Changing an antibody interface against a bacterial mRNA interferase

The target is a bacterial mRNA interferase with the sequence: MSTLKWAIMEANLDPVVGAEQKGSRPVLVVSNEEFNQIMPNVTIIPLTSTKRRLYPSEVLLSRGIAGQPLDSIAMIHQVRTISKMRLGNRLGYLTDLQIRVAVNEAIKEHFDLA

The starting binder is an antibody Fv with these heavy and light variable domains: VH: QVQLQESGPGLVKPSETLSLTCTVSGFSVSNAYLHWVRQAPGKGLEWLGVISGSEFSKYNTPFTSRLTISVDTSKNQFSLKLSSVTAADTAVYYCARGRDGVLGHWGQGTLVTVSS VL: EIVLTQSPDFQSVTPKEKVTITCRASQSVNDSLHWYQQKPDQSPKLLIKHSSQLVSGIPSRFSGSGSGTDFTLTINSLEAEDAATYYCQQSSYLPITFGQGTKLEIK

Here is the predicted structure of the unmutated complex.
């Protein structure tokens, strides 16, 4: 399996409760690659193709970015550590440096990090 | 300043255990990923393994039976033991801090010679 | 494991010329390919990370490009101090692997 950091993977997020993102859906892996290679878990951000205005702690991935067929919203506020056993097919890989920076800045802002 | 420094015996006899320490300053090993890399004289770089501050590790396949990497968070150090050494293990040994798949900070390296 | 093959193994170059070093991976490593410079009796020094990201403090004459299996390190307008051995390294898979190295010398 190639690099997981910045990969878009299919993942089964069930079971969930309340407003948590559920179902099998694309997720963006954001945990550092040493962690990903050593540990049985990864930290991910779910994507949604729902058309709507962005909330704080969200980043738009325009259609075609990382191989995604539709505009997708990376919902940093739904960040979750999951077992690698939940991961399915590789759907894409995020190479755009400006979007990577935007994701990292959204993570910092969400957690009040400098 | 991030600094790493390798230390240990420069000469090891065949069949014995090579033992090295990497002393770290400028960051805590408990929050880091620490790698060992070696380079035989005149040759390229060979990755040996990685350890986290929580002691989860992975070793390069040829070394899984002979290599132990460990961490001592109270001394801000990590170490390498390579058992049953031969002349093929003669190399400069480097410790390095890994982040995001890159080895951004390296020690100066220490030559270990395996000879009778 | 991923084999990284560099070209050329050795190159003697004139100052101020453009130098290109290639690294080919045996399978895709996405953009998880990094470049190091190593001078005699020194540890490796990181130049380029993630294929094309120039590390802070590295002269802008160094650049990197590529993705997947084919990567290039470029030195625009070579300087005498650039005489060294250059290594590519992938981090897409364990074990971490390095190319065999490219030695640059000044004519």

Residues are numbered sequentially along each chain shown, not by an antibody convention. All structures and binding effects described here come from computation, not experiment.

The site has three parts. A target helix carrying Glu34, Phe35, Gln37 and Ile38, followed by Met39, faces mostly the heavy chain, with light-chain CDR-L3 meeting Gln37. The target's N-terminal segment, Met1 to Thr3, lies against CDR-L1 and CDR-L3. Target Tyr93, on a strand, and the helical Leu97 and Arg100 meet CDR-L1 and CDR-L2. The starting design is the first running best.

The first design combines heavy-chain V50S with light-chain S91G and Y93E. Heavy-chain Val50 rests against target Ile38, light-chain Ser91 hydrogen-bonds through its backbone to target Gln37, and light-chain Tyr93 covers target Met1 and Ser2. The design is predicted to bind more weakly than the start. Its placement is uncertain, though lost nonpolar surface or a more flexible CDR-L3 could contribute.

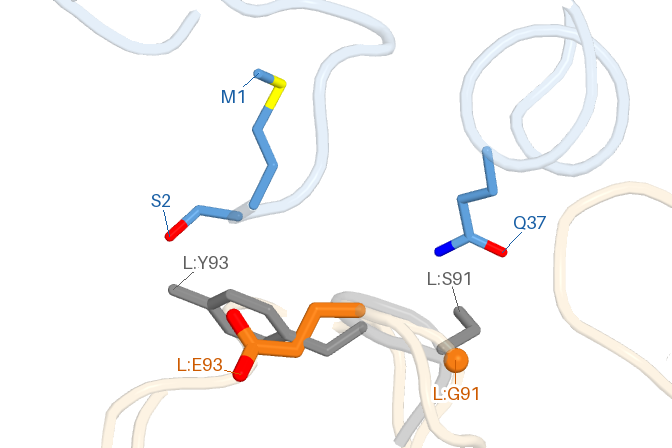
Light-chain Y93E and S91G are shown with old side chains in gray, new ones in orange, and target Met1, Ser2 and Gln37 in blue. Only one of the repeated predictions is pictured each time, with dashes for its possible hydrogen bonds; the text counts only contacts that most of the models share.

The next design makes heavy-chain G98Y and light-chain S32N and L94N. Gly98, in CDR-H3, only grazes target Glu34, while Ser32 hydrogen-bonds to target Thr3 and Leu94 lies against target Gln37. Together the changes are expected to reduce affinity greatly. No reliable complex emerges. Crowding by the tyrosine and disruption of either light-chain contact are all possible causes.

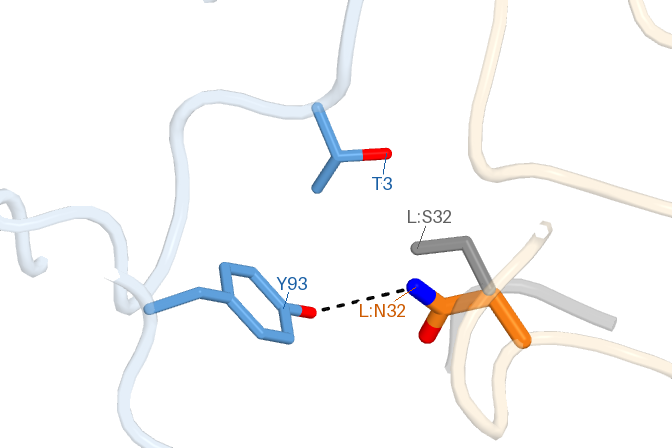
Light-chain S32N is shown with target Thr3 and Tyr93.

Light-chain D31I changes a single CDR-L1 residue. Asp31 forms a salt bridge with target Arg100 and both touches and hydrogen-bonds to target Tyr93. By the model, this design is less likely to bind than the start. Its contacts are unresolved, but isoleucine offers neither a charge nor a side-chain hydrogen bond, which probably explains the loss.

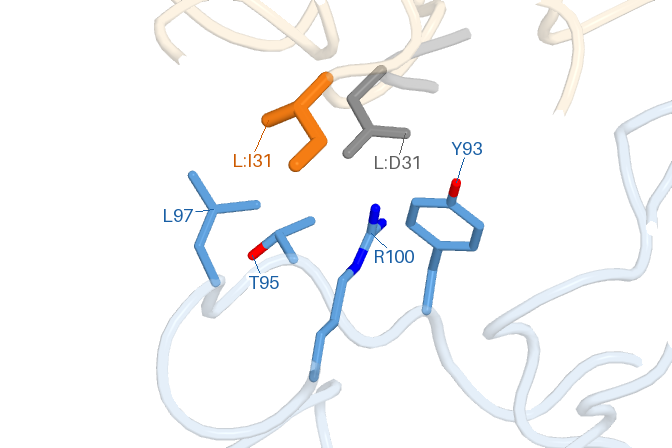
Light-chain D31I is shown with target Tyr93, Thr95, Leu97 and Arg100.

Another design joins heavy-chain H35N and F56V to light-chain Y93K. His35 brushes target Glu34, Phe56 in CDR-H2 sits on target Ile38 and Met39, and light-chain Tyr93 lies over target Met1 and Ser2. This combination is predicted to bind more tightly and becomes the running best, so all three changes carry forward.

Val56 keeps both hydrophobic partners, Asn35 has no persistent target contact, and Lys93 only just reaches target Met1 and Gln37. Elsewhere, heavy-chain Val50 and Asp100 lose their packing against target Ile38 and Lys5, respectively. These contacts do not explain the gain, and no single change can take the credit.

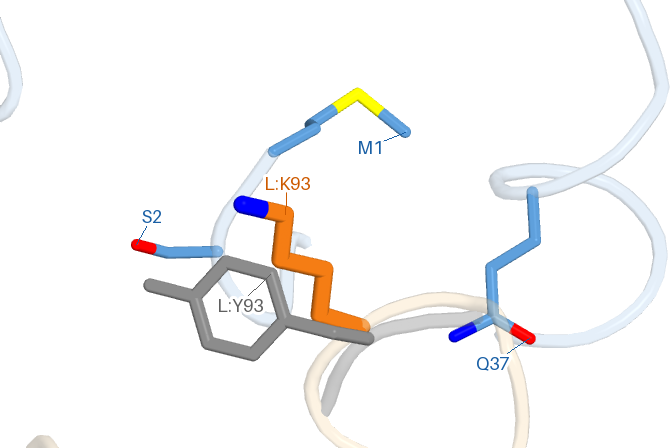
Light-chain Y93K is shown with target Met1, Ser2 and Gln37.

On this background come heavy-chain R99Q and D100E and light-chain S92R. Arg99 and Asp100, in CDR-H3, hydrogen-bond through their backbones to target Glu34, and Ser92 uses both backbone and side chain to bond with target Thr3. A large reduction in affinity is expected, and the complex cannot be placed reliably. Arginine may be too bulky beside Thr3, or the heavy-chain changes may reshape the loop that holds Glu34.

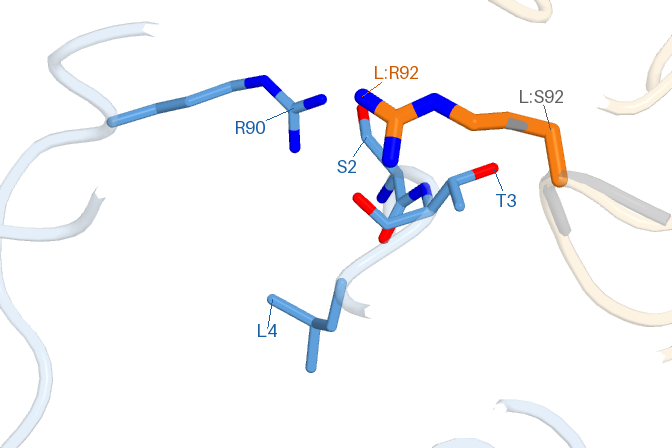
Light-chain S92R is overlaid on the earlier design's pose, with target Ser2, Thr3, Leu4 and Arg90.

Light-chain L94Q replaces the CDR-L3 leucine that leans on target Gln37. The design is predicted to bind much more weakly than the running best. There is no dependable structure to inspect, but the result suggests that leucine's nonpolar shape matters. Even a polar partner such as Gln37 has methylene groups against which a hydrophobic side chain can settle.

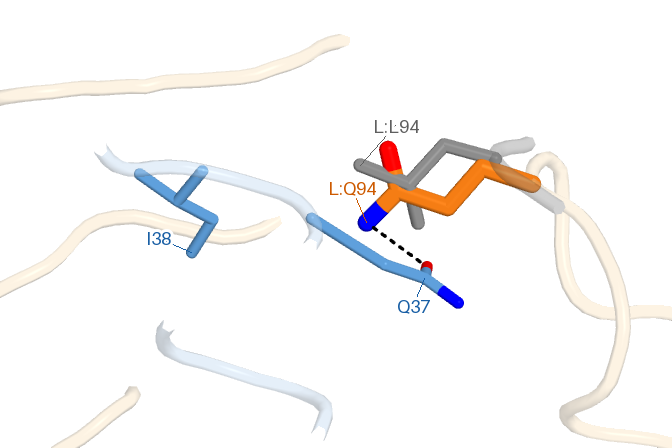
Light-chain L94Q is shown with target Gln37 and Ile38.

Heavy-chain Y33F removes the hydroxyl from a CDR-H1 tyrosine that lies across target Glu34, Phe35 and Ile38. Predicted affinity is about the same, and the running best keeps its tyrosine. Phenylalanine touches the same residues, so the ring appears to do the work, with little help from the hydroxyl.

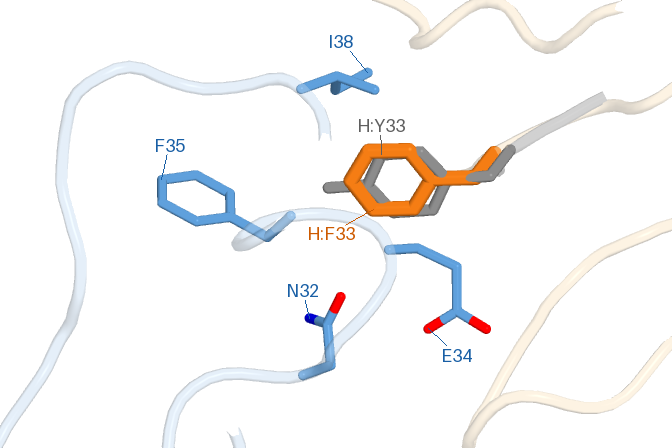
Heavy-chain Y33F is shown with target Asn32, Glu34, Phe35 and Ile38.

Light-chain S92Y puts a ring in place of the serine that hydrogen-bonds to target Thr3. The change is expected to reduce affinity. Tyr92 lies against target Ser2 and Thr3 and still bonds to Thr3 through its backbone, but the serine's side-chain bonds are gone. So are the bonds from light-chain Ser32 to target Thr3 and from light-chain Ser91 to target Gln37. The added packing seems a poor exchange for this polar network.

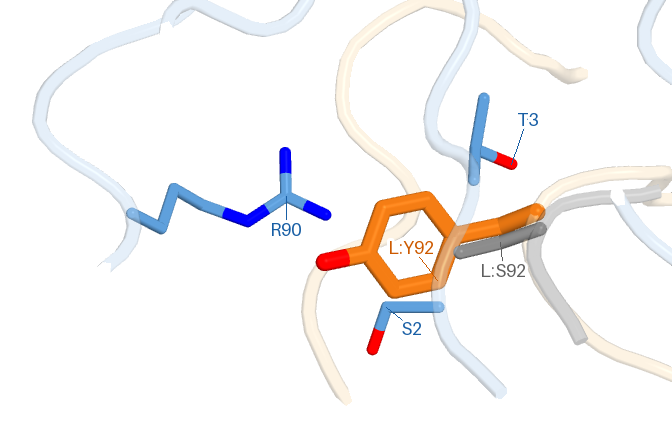
Light-chain S92Y is shown with target Ser2, Thr3 and Arg90.

The next design carries heavy-chain Y33D and S52K with light-chain V29G. Tyr33 covers part of the target helix, whereas Ser52 and Val29 make only glancing contact with target Ile38 and Thr3, respectively. The model rates it far less likely to bind and finds no trustworthy arrangement. Trading the ring for a negative charge near target Glu34 is a plausible cause, although the other changes may share the blame.

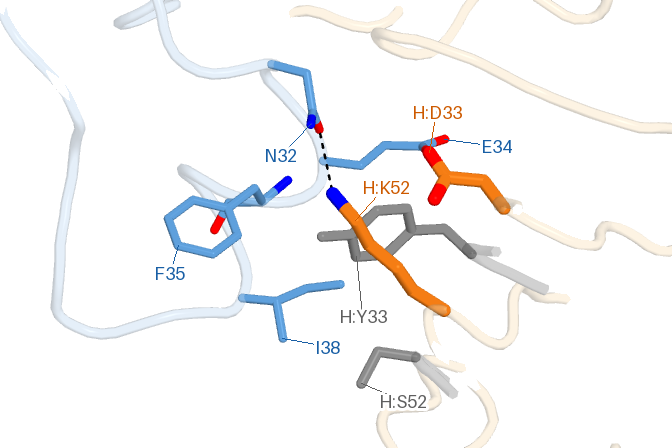
Heavy-chain Y33D and S52K are shown with target Asn32, Glu34, Phe35 and Ile38.

Heavy-chain D100H alters a CDR-H3 residue whose contact in the running best is a backbone hydrogen bond to target Glu34. Much weaker binding is predicted, with no well-defined complex. The contact alone does not explain this, since histidine has the same backbone. Aspartate may support the loop's shape, or its charge may suit target Lys5, its salt-bridge partner in the starting design.

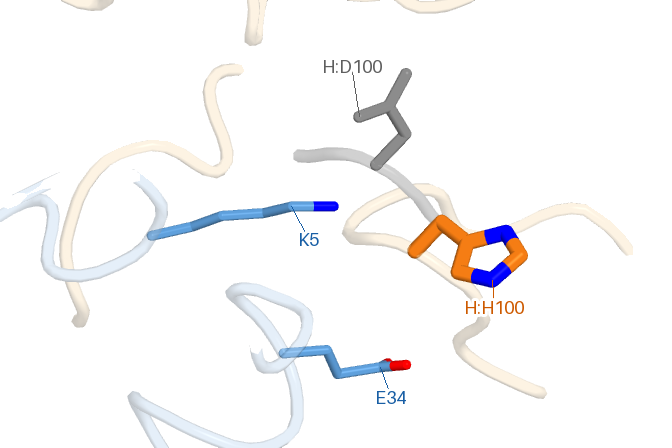
Heavy-chain D100H is shown with target Lys5 and Glu34.

Heavy-chain Y33Q is then combined with light-chain D31A and L94Y. The original residues meet the target helix around Phe35, target Tyr93 and Arg100, and target Gln37, in that order. This set is expected to reduce affinity sharply. The new contacts cannot be assigned, and the likely costs of losing a ring, a salt bridge and a fitted leucine cannot be separated.

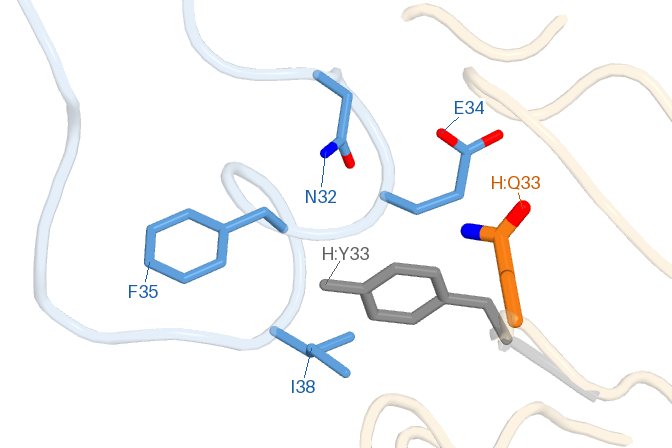
Heavy-chain Y33Q is overlaid on the earlier design's pose, with target Asn32, Glu34, Phe35 and Ile38.

Light-chain D31W substitutes tryptophan for the aspartate that engages target Tyr93 and Arg100. The design is far less likely to bind, by the model, and its position on the target is unclear. Tryptophan can in principle stack with tyrosine or arginine, but this result and D31I together suggest that the site prefers a small carboxylate to hydrophobic bulk.

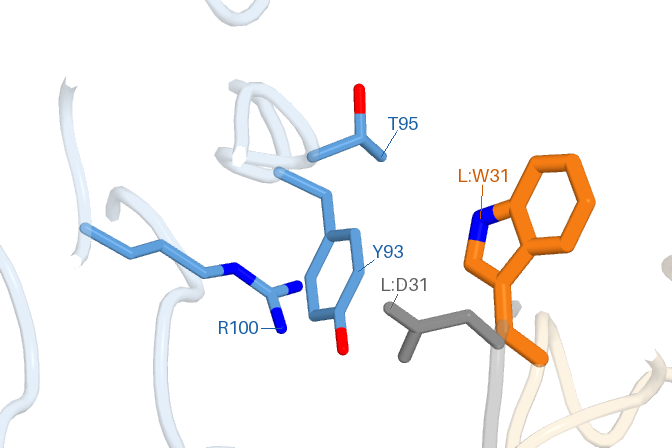
Light-chain D31W is shown with target Tyr93, Thr95 and Arg100.

Heavy-chain V56Y and S57T come together with light-chain S91T. Val56 contacts target Ile38 and Met39, Ser57 has no lasting target contact, and the Ser91 backbone bonds to target Gln37. The design is predicted to bind far more weakly, and no clear bound structure accounts for it. Each side chain grows, so crowding is possible, but the starting design accommodates phenylalanine at heavy-chain position 56, so a ring there need not be the cause.

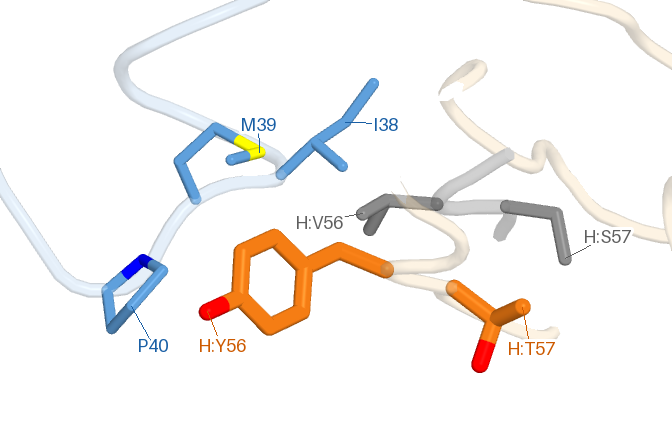
Heavy-chain V56Y and S57T are shown with target Ile38, Met39 and Pro40.

Light-chain L94H exchanges the leucine beside target Gln37 for histidine. Affinity is expected to fall relative to the running best. His94 still rests on Gln37, but light-chain Ser91 loses its backbone bond to that residue, and light-chain Asp31 loses its packing against target Tyr93. The flat, more polar ring may shift the way the light chain sits. As with L94Q, leucine appears the better fit.

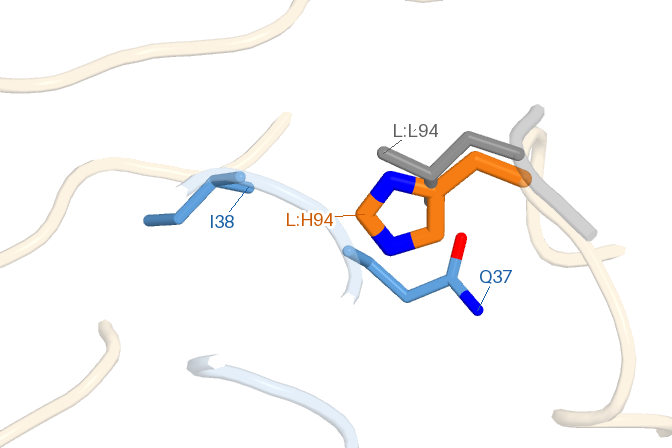
Light-chain L94H is shown with target Gln37 and Ile38.

Another design brings together heavy-chain Y33F and D100N and light-chain S32A. Tyr33 lies on the target helix, the Asp100 backbone bonds to target Glu34, and Ser32 bonds to target Thr3. By the model, binding is less likely, and the geometry remains uncertain. Because Y33F alone is about neutral, suspicion falls on the lost charge of Asp100, the lost hydroxyl of Ser32, or both.

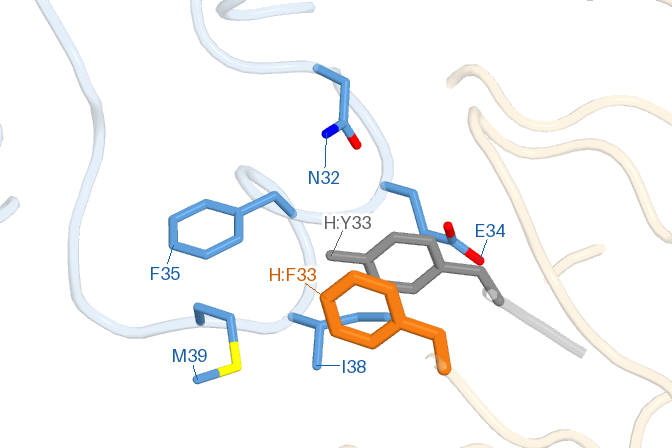
Heavy-chain Y33F is shown with target Asn32, Glu34, Phe35, Ile38 and Met39.

Light-chain N30Y changes a CDR-L1 asparagine that sits against target Tyr93. The design is predicted to bind much more tightly and becomes the running best. Tyr30 keeps that contact, extends to target Thr3 and Arg90, and hydrogen-bonds to Arg90. The likely reason for the gain is that the larger ring spans the surface between the target's N-terminal segment and Tyr93, while its hydroxyl finds a polar partner.

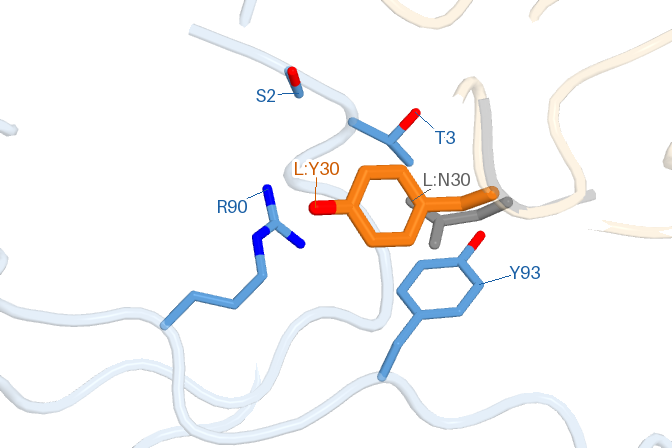
Light-chain N30Y is shown with target Ser2, Thr3, Arg90 and Tyr93.

With Tyr30 retained, light-chain I96K replaces a CDR-L3 isoleucine that has no consistent contact with the target. The change is expected to enhance affinity and is kept. Lys96 only skims target Gln37, so direct contact explains little. An effect on loop shape or local charge is possible.

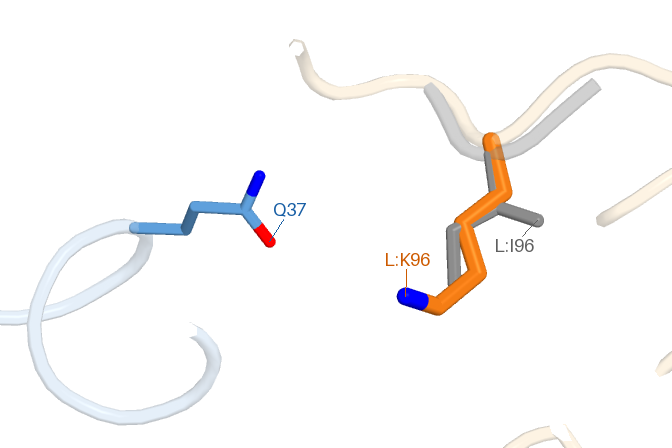
Light-chain I96K is shown with target Gln37.

This design is the best overall. It carries heavy-chain H35N and F56V and light-chain N30Y, Y93K and I96K, and it is predicted to bind far more tightly than the start. Its interface is modelled with confidence, and light-chain Tyr30 now also touches target Ser2.

Its sequence is: VH: QVQLQESGPGLVKPSETLSLTCTVSGFSVSNAYLNWVRQAPGKGLEWLGVISGSEVSKYNTPFTSRLTISVDTSKNQFSLKLSSVTAADTAVYYCARGRDGVLGHWGQGTLVTVSS VL: EIVLTQSPDFQSVTPKEKVTITCRASQSVYDSLHWYQQKPDQSPKLLIKHSSQLVSGIPSRFSGSGSGTDFTLTINSLEAEDAATYYCQQSSKLPKTFGQGTKLEIK

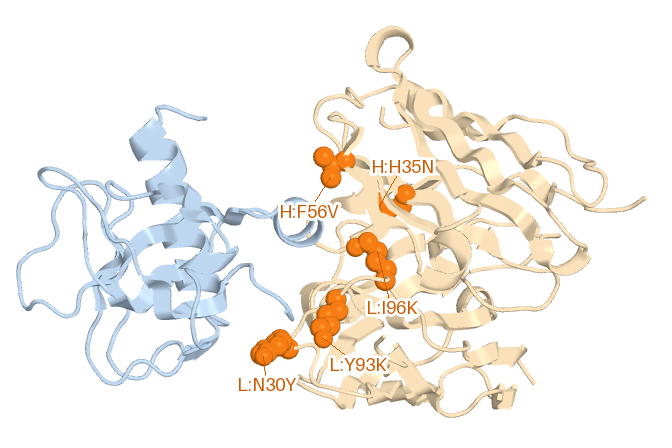
The whole final complex is shown with the target in pale blue, the binder in pale orange, and side chains that differ from the start as orange spheres.

Along the target helix, the predictions favor nonpolar packing beside backbone hydrogen bonds. Heavy-chain position 33 suits an aromatic ring, either tyrosine or phenylalanine, over target Glu34, Phe35 and Ile38. Valine suffices at heavy-chain position 56 to cover target Ile38 and Met39, and leucine is preferred at light-chain position 94 against target Gln37. The backbone of heavy-chain residues 99 to 101 holds target Glu34, with aspartate favored at position 100.

Across the rest of the site, the predictions favor light-chain Tyr30 reaching target Arg90, light-chain Asp31 pairing with target Arg100 and Tyr93, and small hydroxyl side chains at light-chain position 92, and probably 32, for target Thr3. Lysine is favored at light-chain position 96, for reasons that remain unclear. The changes to avoid, by the model, are hydrophobic replacements for light-chain Asp31, bulk at light-chain Ser92, polar replacements for light-chain Leu94, and histidine in place of heavy-chain Asp100.